# Mutating a minibinder against peptide methionine sulfoxide reductase MsrB

Target, MsrB: MTRKIEKTDAEWRAQLSPEEYQVARQKGTERAFTGRYWDCHEQGKYVCVCCGADLFSSEHKFDSGCGWPSFHSAAAPENVEETEDRSHFMLRTEVLCRDCGAHLGHVFEDGPAPTGLRYCINSVSVKLEQDE

Starting binder: HLSKAEREYRRKNMDLYALMVEVMAEMVEEEDDEEMKEMAEKLRKVVEELREKADEELLDKLLDGLQDFAMKYRAMMRRVMQEVYRRRAAQ

Co-folded model of the target and the binder:
């Protein structure tokens, strides 16, 4: 229990929509090509839907063809956490919000320059705060 | 029943999915990969069915098929999306 933001499961259920809860708190995955940000090109920052922490920036977003919003970098590496995920008979690296533990998605090493990384993120786990 | 805004949102997304499948079907014709062509043709037929009858199961089938195609042929899907965005920008 080392999170900066801690809430009970009931508090998260009350705060979040059912889909947000299922994905961000229960490690679900939104269906490809259905989220609000997979084809979004607006400028701004992507914050955690649960706690509001800065997670990703539109300047790092790229079109990956995978049907989820994709970033080659986190906006601030210290705001995301990476952990091993062996679910579904695969070894993947899960990405979480550092502050509250929200499940964001996964990171892969098949991304573009400059990092070679692809953060594949569920739209429902983040909220775009658009630049004016 | 769905609100007016929700129905409009689904219609907008359906137009995008239809364009994605249209471009995909055009681009795969130049490829020497029969499975790729078969997957694209199956998606094209699902889009045709959806235009005749709004159906949540058919929409799920379309979305599952798009995801399957993108997972197997991510490079092609990326090229498809580039052309999709080019056509939308030209409108």

All structures below, and the binding outcomes drawn from them, were computed rather than measured.

## 1. Leu16Val

Carrying Leu16Val, the binder was predicted to attach about as firmly as the starting design. Leu16, in helix 1, lay against the target's Trp38, and the shorter valine kept that hydrophobic contact. Elsewhere, binder Asp60 gained a hydrogen bond, while Gln67 and Arg74 lost theirs to the target's backbone. The starting design remained the template, the best design so far and the basis of the next mutant.

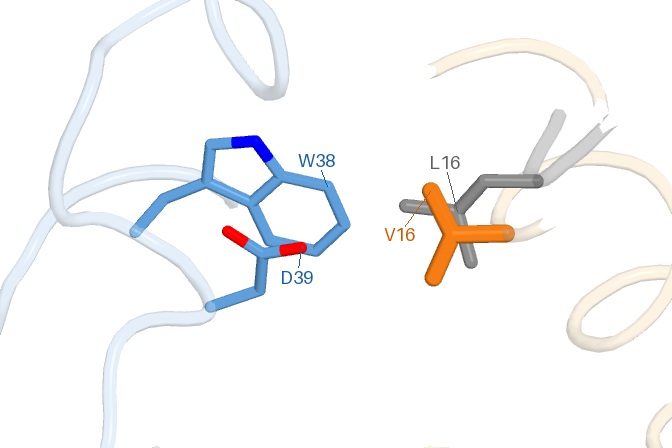
Leu16Val beside target Trp38 and Asp39, with the old side chain in gray, the new one in orange and target residues in blue. In every panel, a dashed line is a polar contact in that particular model; some don't hold up in repeat predictions, and the text doesn't count them.

## 2. Leu63Ala

With Leu63Ala in place, the binder fell far short of the template in predicted binding. Leu63, in helix 3, had rested on the target's Arg31 and Thr34, whereas the mutant could not be placed reliably on the target. Alanine's methyl group was probably too small to cover that surface, and leucine stayed.

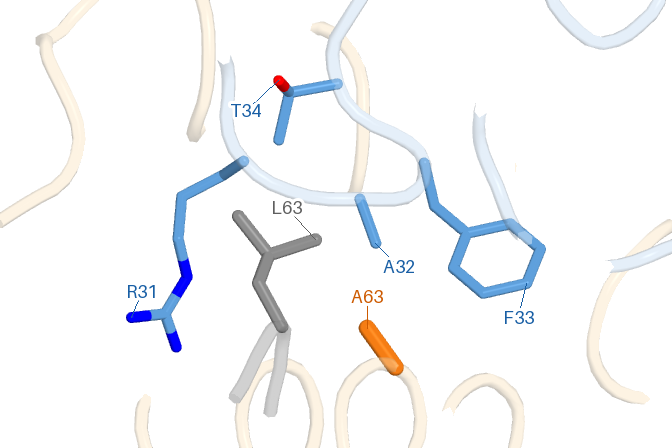
Leu63Ala with target Arg31, Ala32, Phe33 and Thr34.

## 3. Met20Phe

Met20Phe modified helix 1, and predicted affinity fell. Methionine had touched two aromatic target residues, Phe33 and Trp38. The mutant's binding geometry was uncertain, but a rigid ring may have fitted that space less easily than a flexible chain, even though both are hydrophobic. The template was unchanged.

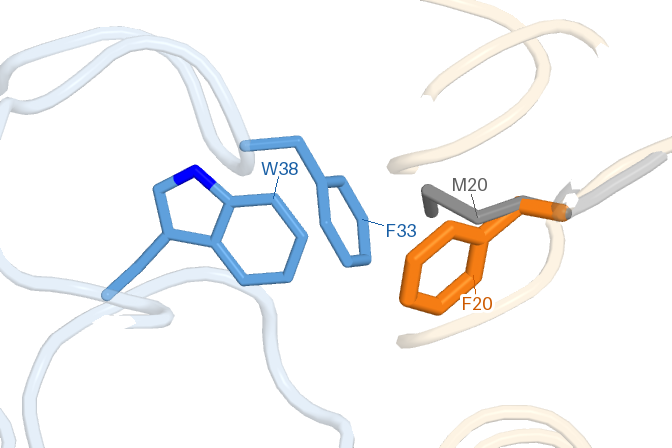
Met20Phe near target Phe33 and Trp38, with the mutant laid onto the earlier design's pose.

## 4. Leu66His

For the Leu66His mutant, computed affinity was far lower than the template's. Leu66, in helix 3, had pressed against the target's Phe33, and with histidine no dependable arrangement of the complex emerged. A polar imidazole was presumably a poor substitute for leucine beside a nonpolar ring. The mutation was dropped.

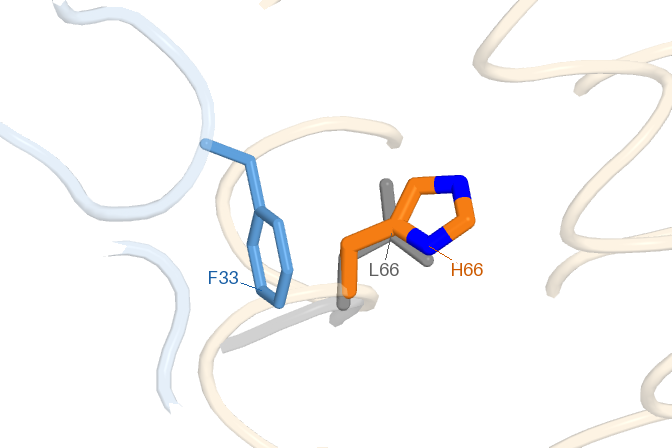
Leu66His beside target Phe33.

## 5. Ala70Arg

The computed verdict on Ala70Arg was a probable large loss in affinity. Ala70, also in helix 3, had sat directly against the target's Phe33. The mutant had no convincing docked position, which suggested that a long, charged side chain could not be housed where a methyl group had fitted. Alanine was retained.

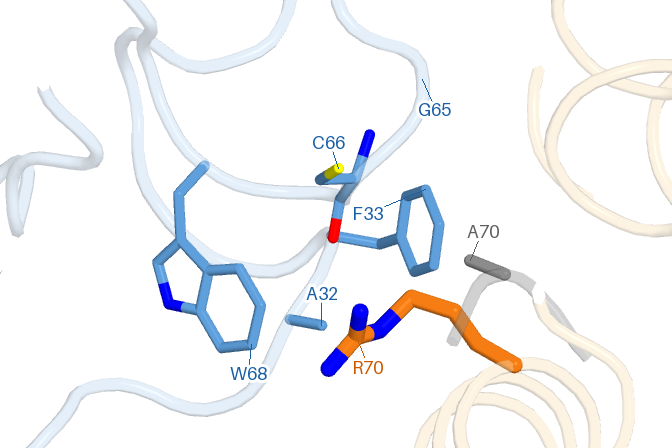
Ala70Arg among target Ala32, Phe33, Gly65, Cys66 and Trp68.

## 6. Tyr85Gly

Modelled binding after Tyr85Gly moved downward relative to the template. The tyrosine, in helix 4, had leaned on the target's Asp39 and His41, and without it the binder's placement became doubtful. Glycine has no side chain to offer and tends to loosen helices, so either effect could have contributed. Tyrosine stayed.

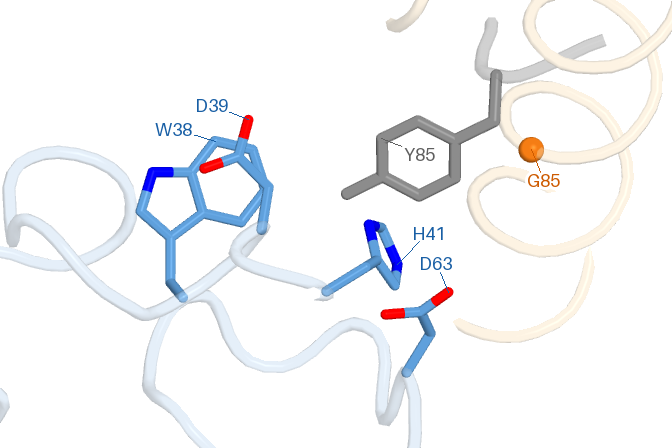
Tyr85Gly with target Trp38, Asp39, His41 and Asp63.

## 7. Met77Thr

Carrying Met77Thr, the binder was expected to attach far less firmly. Met77 had reached from helix 4 to the target's Phe33 and Gly65, but the mutant gave no trustworthy complex. Threonine is shorter, more polar and less suited to a helix, and it probably could not span the same patch. The template kept methionine.

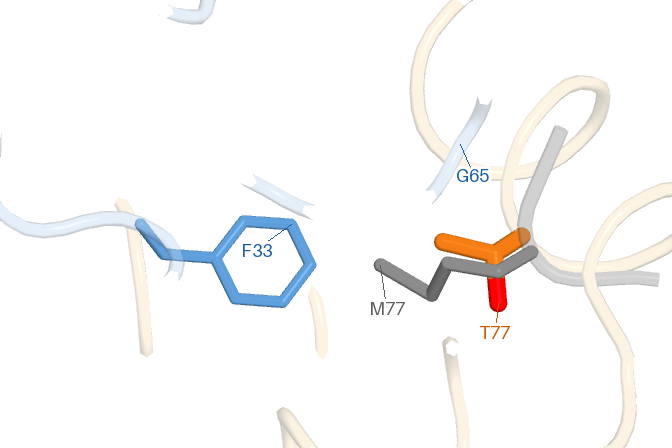
Met77Thr near target Phe33 and Gly65.

## 8. Gln67Tyr

With Gln67Tyr in place, the binder roughly matched the template in predicted affinity. Both side chains, projecting from helix 3, met the target's Ala32 and Trp68, but only glutamine hydrogen-bonded to the Ala32 backbone. Binder Met71 gained contact with target Cys66, and binder Asp60 added a hydrogen bond. Meanwhile, binder Tyr17 stopped packing against target Phe33, and binder Arg74 lost a hydrogen bond. These changes apparently balanced, and the mutation was not kept.

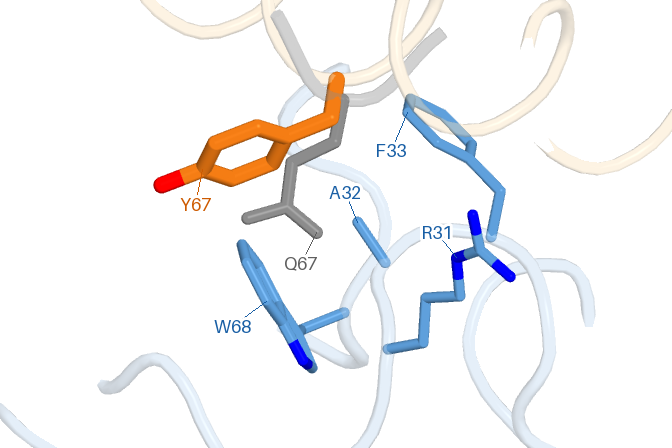
Gln67Tyr with target Arg31, Ala32, Phe33 and Trp68.

## 9. Leu16Tyr

Leu16Tyr altered helix 1, and predicted affinity fell sharply. Leucine and valine had each fitted against the target's Trp38, whereas tyrosine left the bound orientation unresolved. The position seemed to accept modest aliphatic side chains but not a bulky ring with a polar tip. Leucine remained.

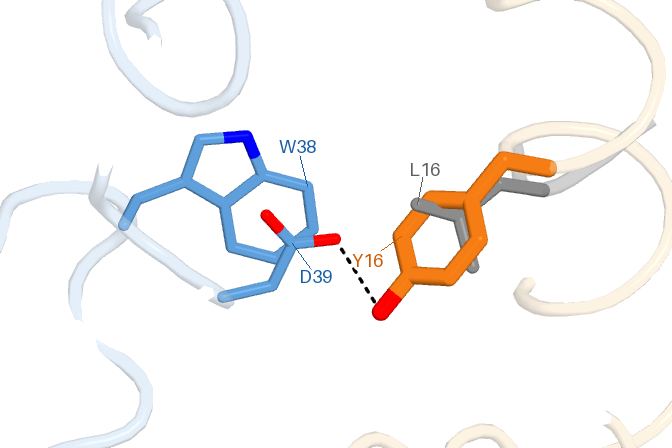
Leu16Tyr beside target Trp38 and Asp39.

## 10. Arg74Pro

For the Arg74Pro mutant, computed affinity was far higher than the template's. Arg74, in helix 4, had formed a salt bridge with the target's Asp110 and a hydrogen bond to its Ser64 backbone, but it also lay near the target's positively charged Arg118. Proline simply nestled against Asp110, and the binder shifted on the target.

Binder Arg10, Tyr17 and Leu63 gained contacts with target Thr34, Trp38 and Phe33, respectively. Binder Met20 left target Phe33 and Trp38, and Leu63 left target Arg31. Relief of charge repulsion may have helped, as may proline's compact shape and constrained backbone, but this mutant could not separate those effects. It became the template.

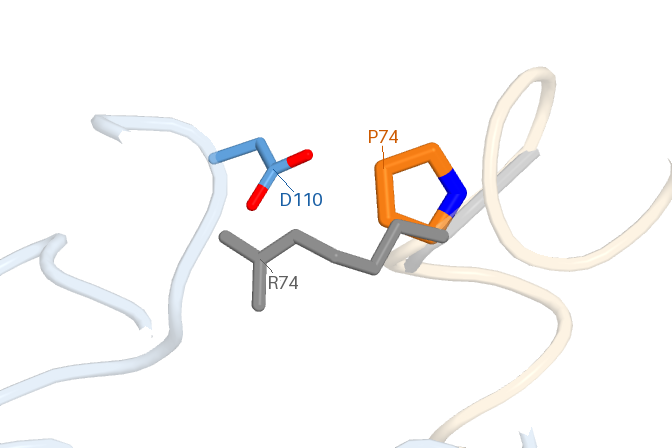
Arg74Pro beside target Asp110, with the old binder laid onto the new pose.

## 11. Met81Trp

The prediction for Met81Trp read as a large loss in affinity. In the shifted template, Met81 of helix 4 lay on the target's Asp63 and Gly65. Tryptophan kept both and also reached target Trp38 and Asp39, while binder Met20 regained target Phe33. However, binder Tyr17 lost its packing against target Phe33 and Trp38, and binder Arg10 parted from target Thr34. The larger ring seemed to gain its contacts at the expense of helix 1, and methionine stayed.

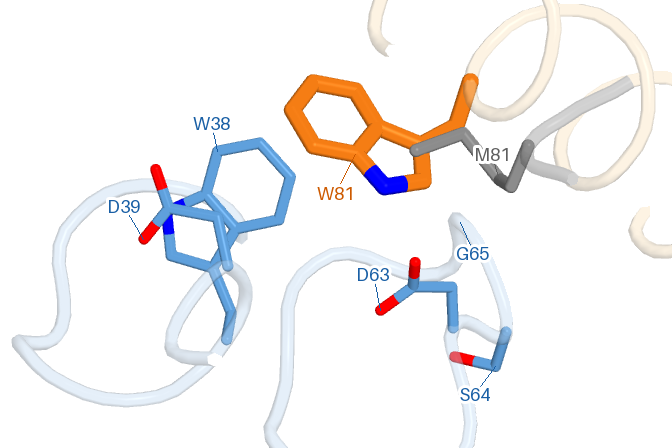
Met81Trp among target Trp38, Asp39, Asp63, Ser64 and Gly65.

## 12. Arg78Ser

Modelled binding after Arg78Ser moved steeply downward. From helix 4, Arg78 had stretched along the target's Phe62, Gly111 and Pro112 and hydrogen-bonded to its Asp110 backbone. Serine only grazed target Asp63, Ser64 and Gly65, and contacts were reshuffled elsewhere, with binder Tyr9 and Tyr17 each losing an interaction with target Trp38. Arginine's reach and its hydrogen-bonding tip probably both mattered, and it was retained.

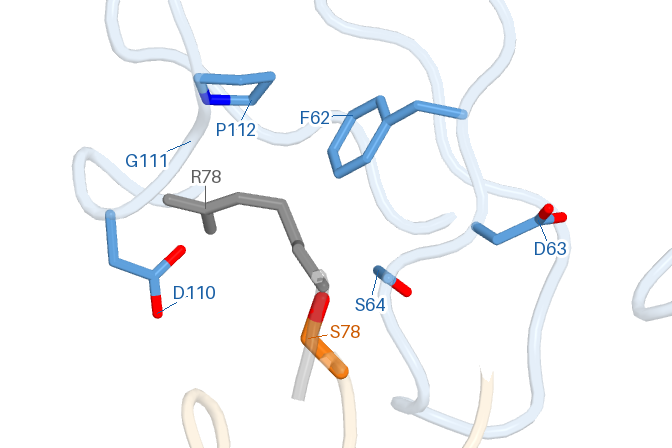
Arg78Ser with target Phe62, Asp63, Ser64, Asp110, Gly111 and Pro112.

## 13. Tyr17Phe

Carrying Tyr17Phe, the binder was predicted to attach more firmly. This helix 1 ring still lay against the target's Phe33 and Trp38, but tyrosine's hydrogen bond to the Phe33 backbone was gone. The contacts alone did not explain the gain. Possibly that bond had not repaid the cost of taking a hydroxyl out of water and into aromatic surroundings. Tyr17Phe joined Arg74Pro in the template.

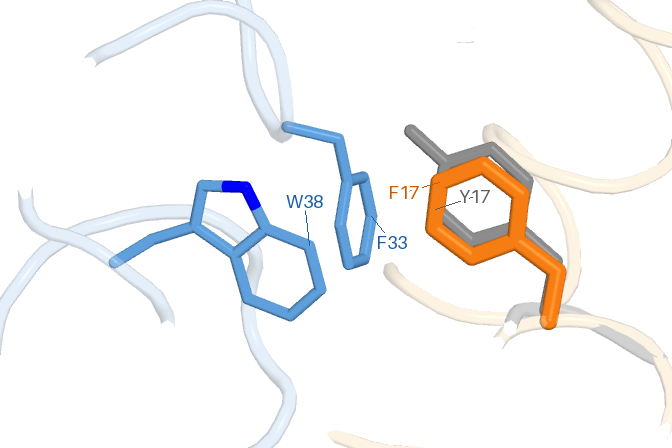
Tyr17Phe beside target Phe33 and Trp38.

## 14. Tyr85Arg

With Tyr85Arg in place, the binder underperformed the template in the prediction. Tyr85, in helix 4, had rested on the target's His41 and Asp63. Arginine kept the His41 contact and formed a salt bridge with Asp63, while binder Arg88 gained one with target Asp39. Surface ion pairs often add little because water competes for the charges. Taken with the glycine mutant, this suggested that tyrosine's broad ring was the useful feature, and it stayed.

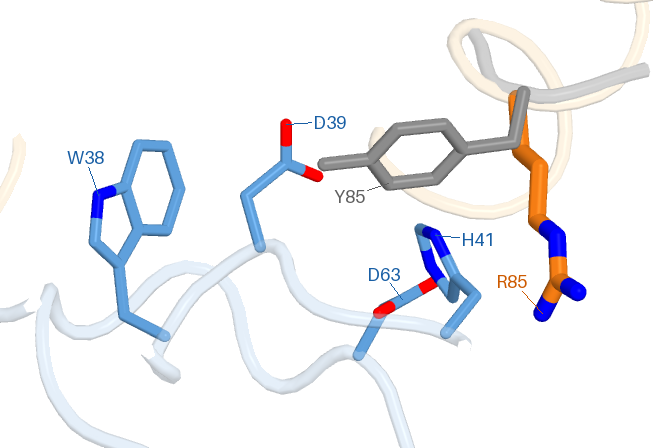
Tyr85Arg with target Trp38, Asp39, His41 and Asp63.

## 15. Arg10Tyr

The computed reading of Arg10Tyr was that it probably made no real difference to affinity. Arg10, in helix 1, had donated a hydrogen bond to the backbone of target Ala32, whereas tyrosine found no consistent partner. That bond therefore appeared to contribute little. The template was left as it was.

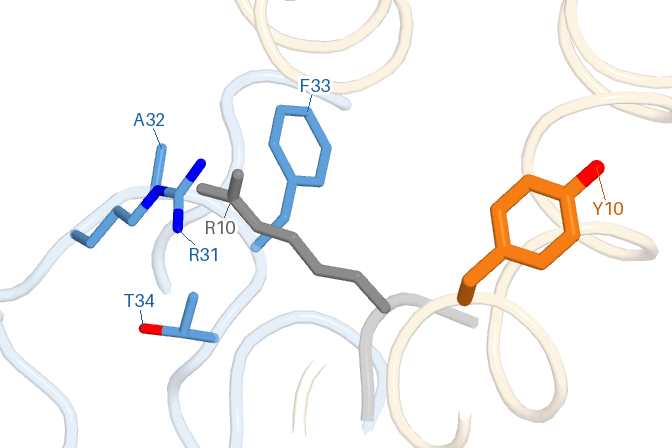
Arg10Tyr near target Arg31, Ala32, Phe33 and Thr34.

## 16. Ala70Arg

After Ala70Arg, this time made alongside Phe17 and Pro74, modelled binding moved far downward. The helix 3 alanine now touched the target's Cys66 instead of Phe33, yet arginine again left the binder without a credible placement. Space at this position seemed tight in both arrangements, and alanine was kept.

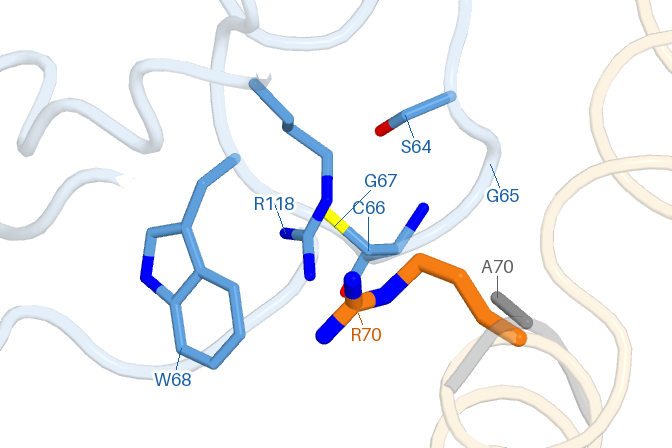
Ala70Arg near target Ser64, Gly65, Cys66, Trp68 and Arg118, with the mutant laid onto the earlier design's pose.

## 17. Asn13His

Asn13His modified helix 1, and predicted affinity rose. Asparagine had only brushed the target's Asp39, and histidine made similarly faint contact with Asp39 and Trp38. Its ring may have complemented the edge of the tryptophan, but such light contacts did not establish a cause. The mutation was carried forward.

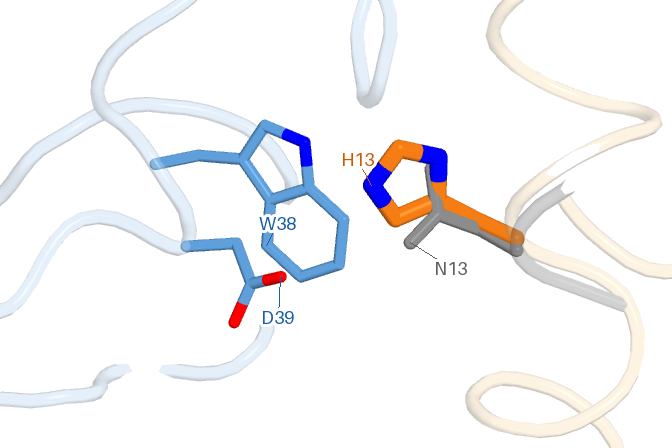
Asn13His beside target Trp38 and Asp39.

## The resulting binder

The best design overall combined Asn13His, Tyr17Phe and Arg74Pro. Its interface was modelled with confidence, and it was predicted to bind far better than the starting design.

Final binder: HLSKAEREYRRKHMDLFALMVEVMAEMVEEEDDEEMKEMAEKLRKVVEELREKADEELLDKLLDGLQDFAMKYPAMMRRVMQEVYRRRAAQ

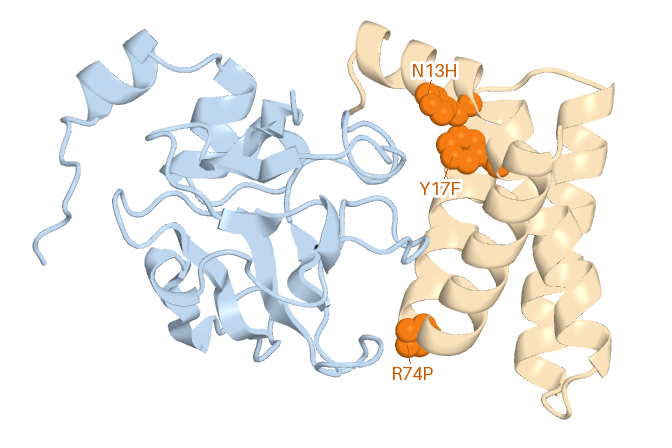
The whole final complex, with the target in pale blue, the binder in pale orange and the side chains from Asn13His, Tyr17Phe and Arg74Pro as orange spheres.

## What MsrB wanted from a binder

The predictions favored nonpolar and aromatic cover for the target's loop residues Phe33 and Trp38. In the final binder this came largely from Tyr9, Leu16, Phe17 and Leu63. Position 17 did better without a hydroxyl, position 16 accepted leucine or valine, and histidine was preferred to asparagine nearby at 13. Met20, Leu63 and Leu66 each outdid their replacement, although they were tested only before the binder shifted.

Along the target loops around Gly65 and Asp110, the predictions favored compact binder residues at 70 and 74, namely alanine and proline, with flexible methionines at 77 and 81 and a long arginine at 78. Position 67 took glutamine or tyrosine in the starting arrangement. Farther along helix 4, tyrosine was preferred at 85, facing target Asp39, His41 and Asp63, while the untested Arg88 paired with Asp39.

The changes to avoid, by these predictions, were added bulk at binder positions 16, 70 and 81, a polar ring at 66, and shortened side chains at 63, 77, 78 and 85. Extra contacts or salt bridges did not guarantee a gain, and the modelled interface seemed to favor side chains whose size and shape fitted the target's loops.